# An antibody interface with a resolvase catalytic domain

The target was a bacterial protein containing a resolvase/invertase-type recombinase catalytic domain. Its site comprised a helical surface, part of a strand and loops bearing both hydrophobic and charged residues.

Target sequence: MNIGYARVSTSGQDLELQRQLLTQSGCARIFEEKISGAKMERPELMRLLDHLRPGDVVVVSRLDRLARSTIDLLSIAEQLNRLGAGLQSLSEPWLSFSEDDRTI

Starting antibody Fv: VH: QVQLQESGPGLVAPSQSLSITCTVSGFSVTRYSVNWVRQPPGKGLEWLGMILYNGELYYNSALKSRLSISKDNSKSQVFLKMNSLHTDDTARYYCARLKFLAFDYWGQGTTVTVSS VL: DIVLTQSPASLSASVGETVTITCRASGNVRALLAWYQQKQGKSPQLLVYYADILADGVPSRFSGSGSGTQYSLKINSLQPDDFGSYYCQHLAESPLTFGGGTKLEIK

A model of the two together, with the target as the first chain:
Amino acid sequence: MNIGYARVSTSGQDLELQRQLLTQSGCARIFEEKISGAKMERPELMRLLDHLRPGDVVVVSRLDRLARSTIDLLSIAEQLNRLGAGLQSLSEPWLSFSEDDRTI
Amino acid sequence: QVQLQESGPGLVAPSQSLSITCTVSGFSVTRYSVNWVRQPPGKGLEWLGMILYNGELYYNSALKSRLSISKDNSKSQVFLKMNSLHTDDTARYYCARLKFLAFDYWGQGTTVTVSS
Amino acid sequence: DIVLTQSPASLSASVGETVTITCRASGNVRALLAWYQQKQGKSPQLLVYYADILADGVPSRFSGSGSGTQYSLKINSLQPDDFGSYYCQHLAESPLTFGGGTKLEIK
Repeated sequence: MNIGYARVSTSGQDLELQRQLLTQSGCARIFEEKISGAKMERPELMRLLDHLRPGDVVVVSRLDRLARSTIDLLSIAEQLNRLGAGLQSLSEPWLSFSEDDRTI
Repeated sequence: QVQLQESGPGLVAPSQSLSITCTVSGFSVTRYSVNWVRQPPGKGLEWLGMILYNGELYYNSALKSRLSISKDNSKSQVFLKMNSLHTDDTARYYCARLKFLAFDYWGQGTTVTVSS
Repeated sequence: DIVLTQSPASLSASVGETVTITCRASGNVRALLAWYQQKQGKSPQLLVYYADILADGVPSRFSGSGSGTQYSLKINSLQPDDFGSYYCQHLAESPLTFGGGTKLEIK
């Protein structure tokens, strides 16, 4: 199942554009946040991770929507790998990994 | 063990076409993207294009009219074809695996010389 | 296309010195930047990805840094095995271009 994640840090960003791109890519559900990527707490990301099942693919419009720092990106990628979930970035499709790929 | 190995014609005449095969082992081309890179003698690296795990294609815009990338999943092979060769296309040609954020494994490369 | 400009184009240094190589991007690459080492006659080898993460097996005397359009590779306490060419590459948009390279030579 494709599960989308959208994030903006301020009201000036276009959450609606992210939602449109994620819907067009076939996401069955989209979790959304209005929060800085620098904040430690991301309740909607945590809810998304709690809903993941093996074979799910997390979809973001850009990779930087998911992570605020290097440490965060690696932690999230490792958690997706442990859950048997994949990652897809719509703006950087080559920066994706399969739910079956245990390479992190 | 992840390995990539390029095989090409060696010497090719100008205006002809080049075909290079990248044979991979230790991973599936249905799960990893493969990239083509070349390096003219004494010069830097030039990205040529890639075929993603799902078959999507991306090409260097300066060369896209002459390039074609394809793959055969059952043979674990990725192919580079380049038409209308010039002497400037003389280079060592590499294939490399894209793992998430970088090219982590490279083939040894194969030298193609374009000369009359 | 995003252009990567490496500085310096060549560099001479002695064993034990610390050197820094820079890579400037013509557009924001959002830390989607890798560094490769190429020894003469050999294939490139991954050193750093995502601007500052060392690849497996790479000595800790190598470090990457940077954000936005400005990135650096630092090599502390140069060893004989570190001489060769270094390339940055971005992965932020197609084409996935390389920098022009920096040749590091023994003084």

All structures and binding effects described here were predicted by computation, not measured in a laboratory. Residues are numbered sequentially along each chain, not by an antibody scheme.

## Heavy-chain CDR2 and the CDR1 loops

The first design put arginine in place of both heavy-chain Tyr53 and Tyr58, and isoleucine in place of heavy-chain Leu98; predicted binding improved. Arg53 lay against target Ser98, whereas the tyrosine had met Ser96. Arg58 only grazed target Trp94, while Ile98 preserved packing against it. All three replacements were carried forward.

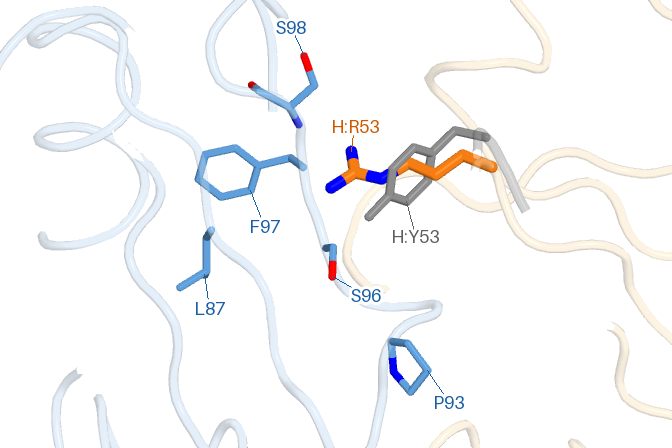
Arginine (orange) in place of heavy-chain Tyr53 (gray), near target Ser96 and Ser98 (blue). The close-ups each come from a single predicted structure, whose polar contacts are dashed; only those that persist from model to model count as bonds in the text.

Serine in place of heavy-chain Arg31, with valine in place of light-chain Leu32, reduced predicted binding relative to the best design so far. The salt bridge from Arg31 to target Asp100 disappeared, and the shorter valine scarcely reached target Leu95. Either loss could have contributed.

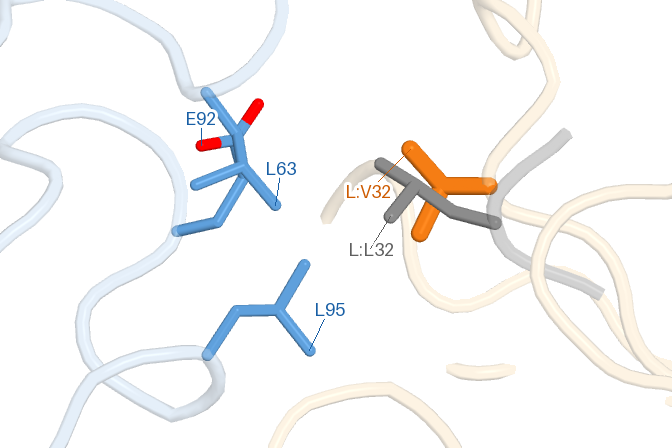
Valine in place of light-chain Leu32, near target Leu63, Glu92 and Leu95.

Tyrosines in place of heavy-chain Arg31 and light-chain Arg30, plus aspartate in place of light-chain Leu32, were expected to reduce affinity sharply. The arginines had paired with target Asp100 and Glu92, respectively, and the leucine had touched target Leu95. A charge beside that hydrophobic residue may have been costly, but this design could not be placed reliably on the target.

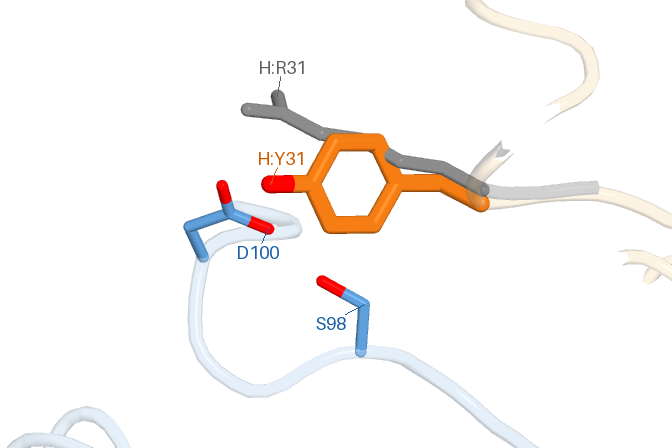
Tyrosine in place of heavy-chain Arg31, overlaid on the earlier pose near target Ser98 and Asp100.

A heavy-chain design with leucine in place of Tyr32, isoleucine in place of Arg53 and threonine in place of Ile98 had reduced predicted binding. Leucine touched target Asp101 but lacked the tyrosine's hydrogen bond to it. Ile53 lost contact with target Ser98, and the smaller, more polar Thr98 only brushed target Trp94.

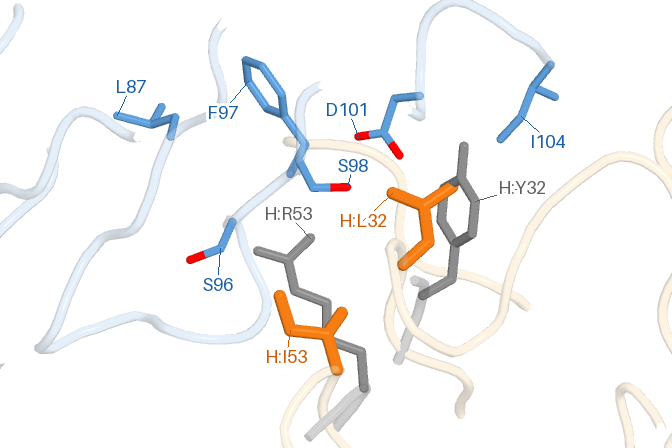
Isoleucine and leucine in place of heavy-chain Arg53 and Tyr32, near target Ser98 and Asp101.

## Around target Trp94 and Asp100

With glutamine in place of light-chain Ser94, predicted binding was essentially unchanged. The longer side chain made less contact with target Trp94, suggesting that extra reach offered little here. Serine was retained.

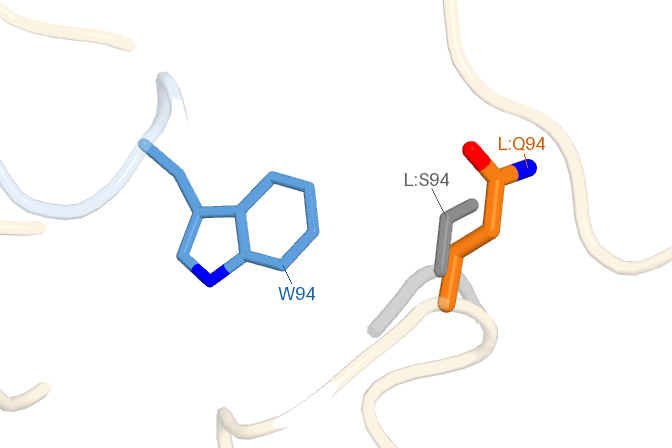
Glutamine in place of light-chain Ser94, beside target Trp94.

Lysine in place of heavy-chain Arg31 left predicted affinity about the same. It preserved the positive charge and the salt bridge to target Asp100, though not arginine's packing, and was not adopted.

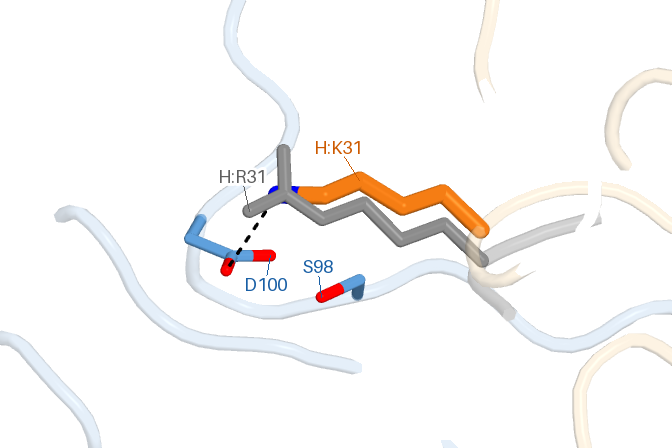
Lysine in place of heavy-chain Arg31, near target Ser98 and Asp100.

Phenylalanine in place of heavy-chain Leu52, together with methionine in place of heavy-chain Ile98, greatly reduced predicted binding. Both positions still met target Trp94, and heavy-chain Tyr32 gained a hydrogen bond to target Thr103. However, heavy-chain Phe100 lost target Leu73 and Ala77. Bulkier or longer side chains around the tryptophan may have shifted the antibody away from the helix.

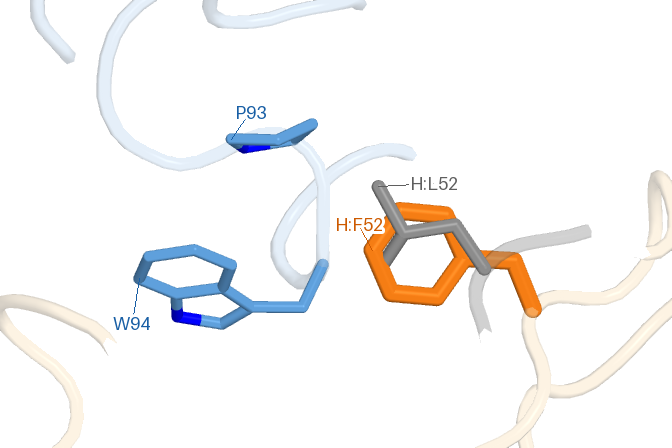
Phenylalanine in place of heavy-chain Leu52, beside target Pro93 and Trp94.

## The CDR3 loops and their neighbours

The next design had valine in place of heavy-chain Ser33, serine in place of heavy-chain Phe100 and methionine in place of light-chain Tyr50, and predicted binding was reduced. The phenylalanine had occupied a hydrophobic pocket formed by target Leu73, Ala77, Leu87, Leu95 and Phe97. Serine offered only a backbone hydrogen bond to target Ser96. Val33 gained packing against target Trp94 and Met50 kept the tyrosine's contacts, so the vacated pocket was a plausible cause.

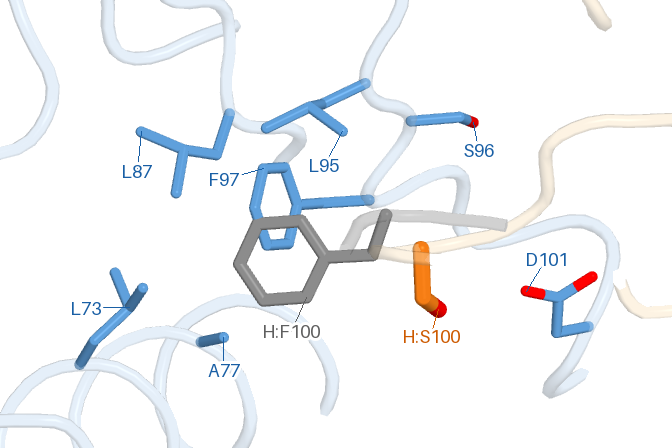
Serine in place of heavy-chain Phe100, among target Leu73, Leu87, Leu95, Ser96 and Phe97.

In the light chain, glycine in place of Arg30 and proline in place of Leu96 were expected to reduce affinity substantially. Glycine removed a possible repulsion from target Arg62, but also the salt bridge to target Glu92. Proline gave up the leucine's contact with target Trp94, and new packing there by light-chain Leu91 apparently did not compensate.

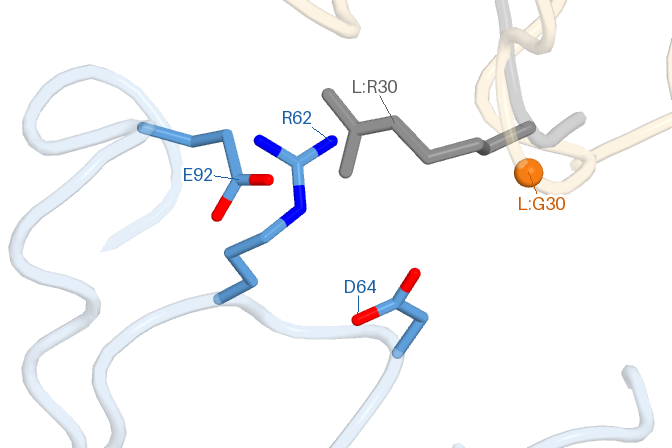
Glycine in place of light-chain Arg30, near target Arg62, Asp64 and Glu92.

## The target loop from Ser98 to Asp101

Glycines in place of heavy-chain Tyr32 and Arg53, with proline in place of light-chain Leu32, brought a large reduction in predicted binding. The hydrogen bond to target Asp101 and the packing against Ser98 vanished. Proline still touched target Leu95, while light-chain Arg30 switched from target Glu92 to Asp64. Because glycine loosens a backbone and proline restricts it, altered loop shapes may also have mattered.

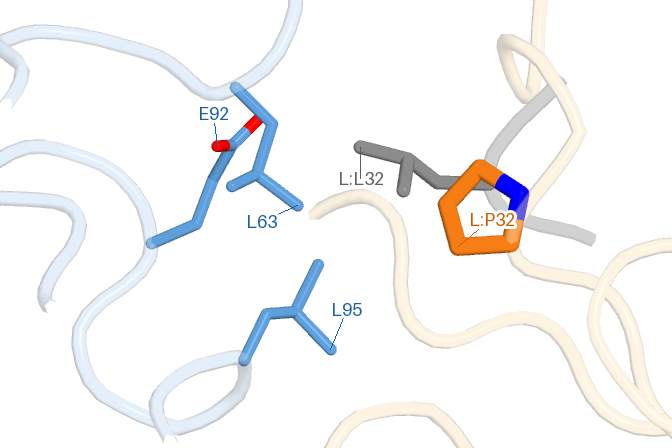
Proline in place of light-chain Leu32, near target Leu63, Glu92 and Leu95.

Tyrosine in place of heavy-chain Arg53, a return to the starting residue, reduced predicted binding. The arginine's contact with target Ser98 gave way to glancing contacts with Gln88, Pro93 and Ser96, and heavy-chain Phe100 lost target Leu95. This lone replacement suggested that Arg53 had contributed to the first design's improvement.

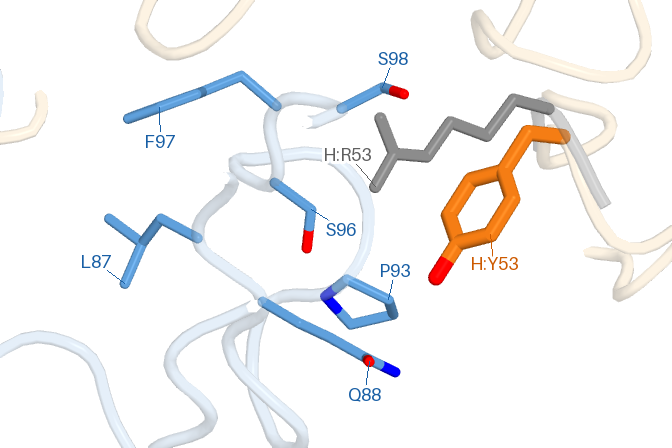
Tyrosine in place of heavy-chain Arg53, near target Gln88, Pro93, Ser96 and Ser98.

Isoleucine in place of heavy-chain Arg31 was expected to enhance affinity, and this became the best design so far. The salt bridge to target Asp100 was gone, and isoleucine only skimmed target Ser98, Asp100 and Asp101. These contacts did not explain the gain, but the salt bridge appeared dispensable.

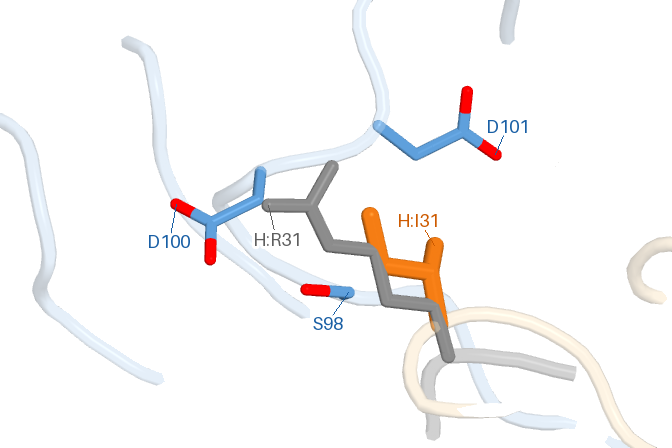
Isoleucine in place of heavy-chain Arg31, near target Ser98, Asp100 and Asp101.

## The hydrophobic pocket and the adjoining helix

With leucine in place of heavy-chain Phe100 and methionine in place of light-chain Leu32, predicted binding was greatly reduced. Leucine reached target Phe97 and Ile104 but missed the rest of the pocket. Methionine met target Leu63 and Glu92 instead of Leu95. Hydrophobic character alone seemed insufficient without a matching shape.

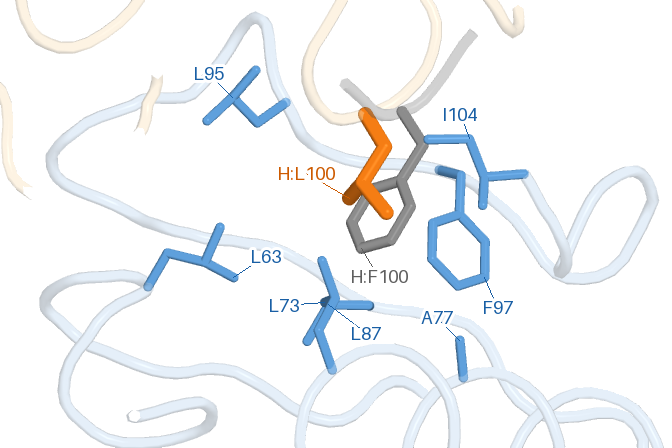
Leucine in place of heavy-chain Phe100, among target Leu73, Leu95, Phe97 and Ile104.

Alanine in place of heavy-chain Phe100 sharply reduced predicted binding on its own. Of the pocket contacts, only target Phe97 remained, and heavy-chain Tyr32 and Arg53 lost their previous partners. New backbone hydrogen bonds to target Ser96 apparently could not make up for the missing ring.

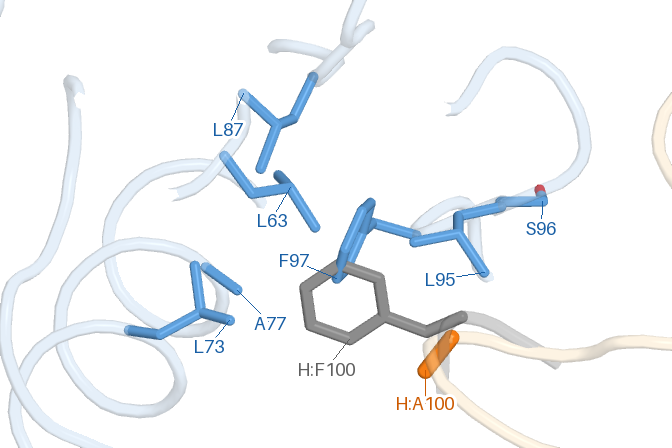
Alanine in place of heavy-chain Phe100, among target Leu73, Leu95, Ser96 and Phe97.

Arginine in place of heavy-chain Ile31, combined with threonine in place of light-chain Ile53, left predicted binding roughly unchanged. The salt bridge to target Asp100 returned, while threonine kept contact with target Leu74 but not Thr70. Since arginine had fared worse than isoleucine earlier, threonine may have offset it. This design was set aside.

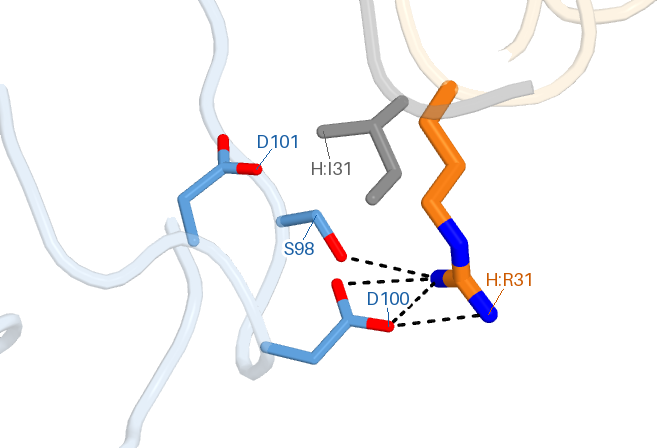
Arginine in place of heavy-chain Ile31, near target Ser98, Asp100 and Asp101.

Serine in place of light-chain Tyr50, combined with threonine in place of light-chain Ile53, improved predicted binding, and both were kept. Ser50 retained target Thr70 but lost Leu73, Thr53 held only target Leu74, and light-chain Asp52 left target Thr70. Meanwhile, heavy-chain Leu101 regained contact with target Leu95. Smaller polar side chains facing the helix may have let the neighbouring loop settle closer, although neither replacement was tested alone.

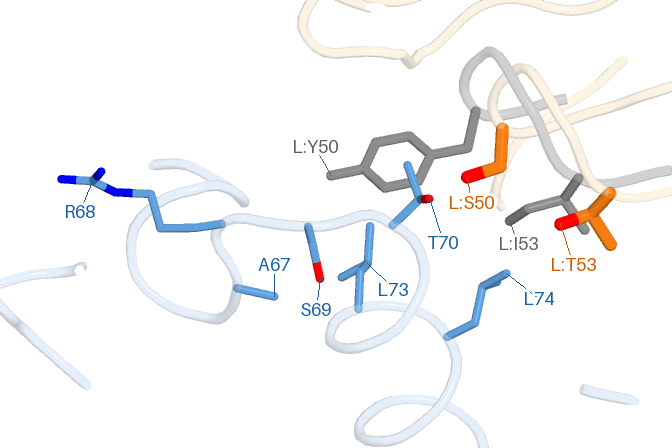
Serine and threonine in place of light-chain Tyr50 and Ile53, near target Thr70, Leu73 and Leu74.

## The whole interface

That design was the best overall, with predicted binding greatly improved over the start. It carried heavy-chain Ile31, Arg53, Arg58 and Ile98, and light-chain Ser50 and Thr53.

Final sequence: VH: QVQLQESGPGLVAPSQSLSITCTVSGFSVTIYSVNWVRQPPGKGLEWLGMILRNGELRYNSALKSRLSISKDNSKSQVFLKMNSLHTDDTARYYCARIKFLAFDYWGQGTTVTVSS VL: DIVLTQSPASLSASVGETVTITCRASGNVRALLAWYQQKQGKSPQLLVYSADTLADGVPSRFSGSGSGTQYSLKINSLQPDDFGSYYCQHLAESPLTFGGGTKLEIK

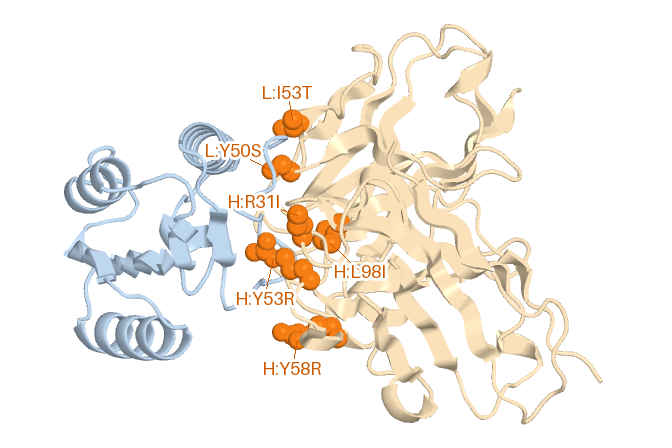
The final complex, with the target in pale blue, the antibody in pale orange and the changed side chains as orange spheres.

The predictions favored a binder built around two hydrophobic features. One was the target pocket, where heavy-chain Phe100 fared better than any design with a smaller residue there. The other was target Trp94 and Leu95, enclosed largely by aliphatic side chains: heavy-chain Met50, Leu52, Ile98 and Leu101, and light-chain Leu32, Leu91 and Leu96.

Around this core, the favored design kept heavy-chain Arg53 against target Ser98, hydrogen bonds from heavy-chain Tyr32 and Lys99 to target Asp101 and Thr103, and a salt bridge from light-chain Arg30 to target Glu92. The predictions preferred isoleucine to a positive charge at heavy-chain position 31, and a small polar pair at light-chain positions 50 and 53.

They argued most clearly against shrinking heavy-chain Phe100. On the less direct evidence of combined replacements, they also disfavored extra bulk at heavy-chain positions 52 and 98, a charge beside target Leu95, and glycine or proline in place of contacting loop residues.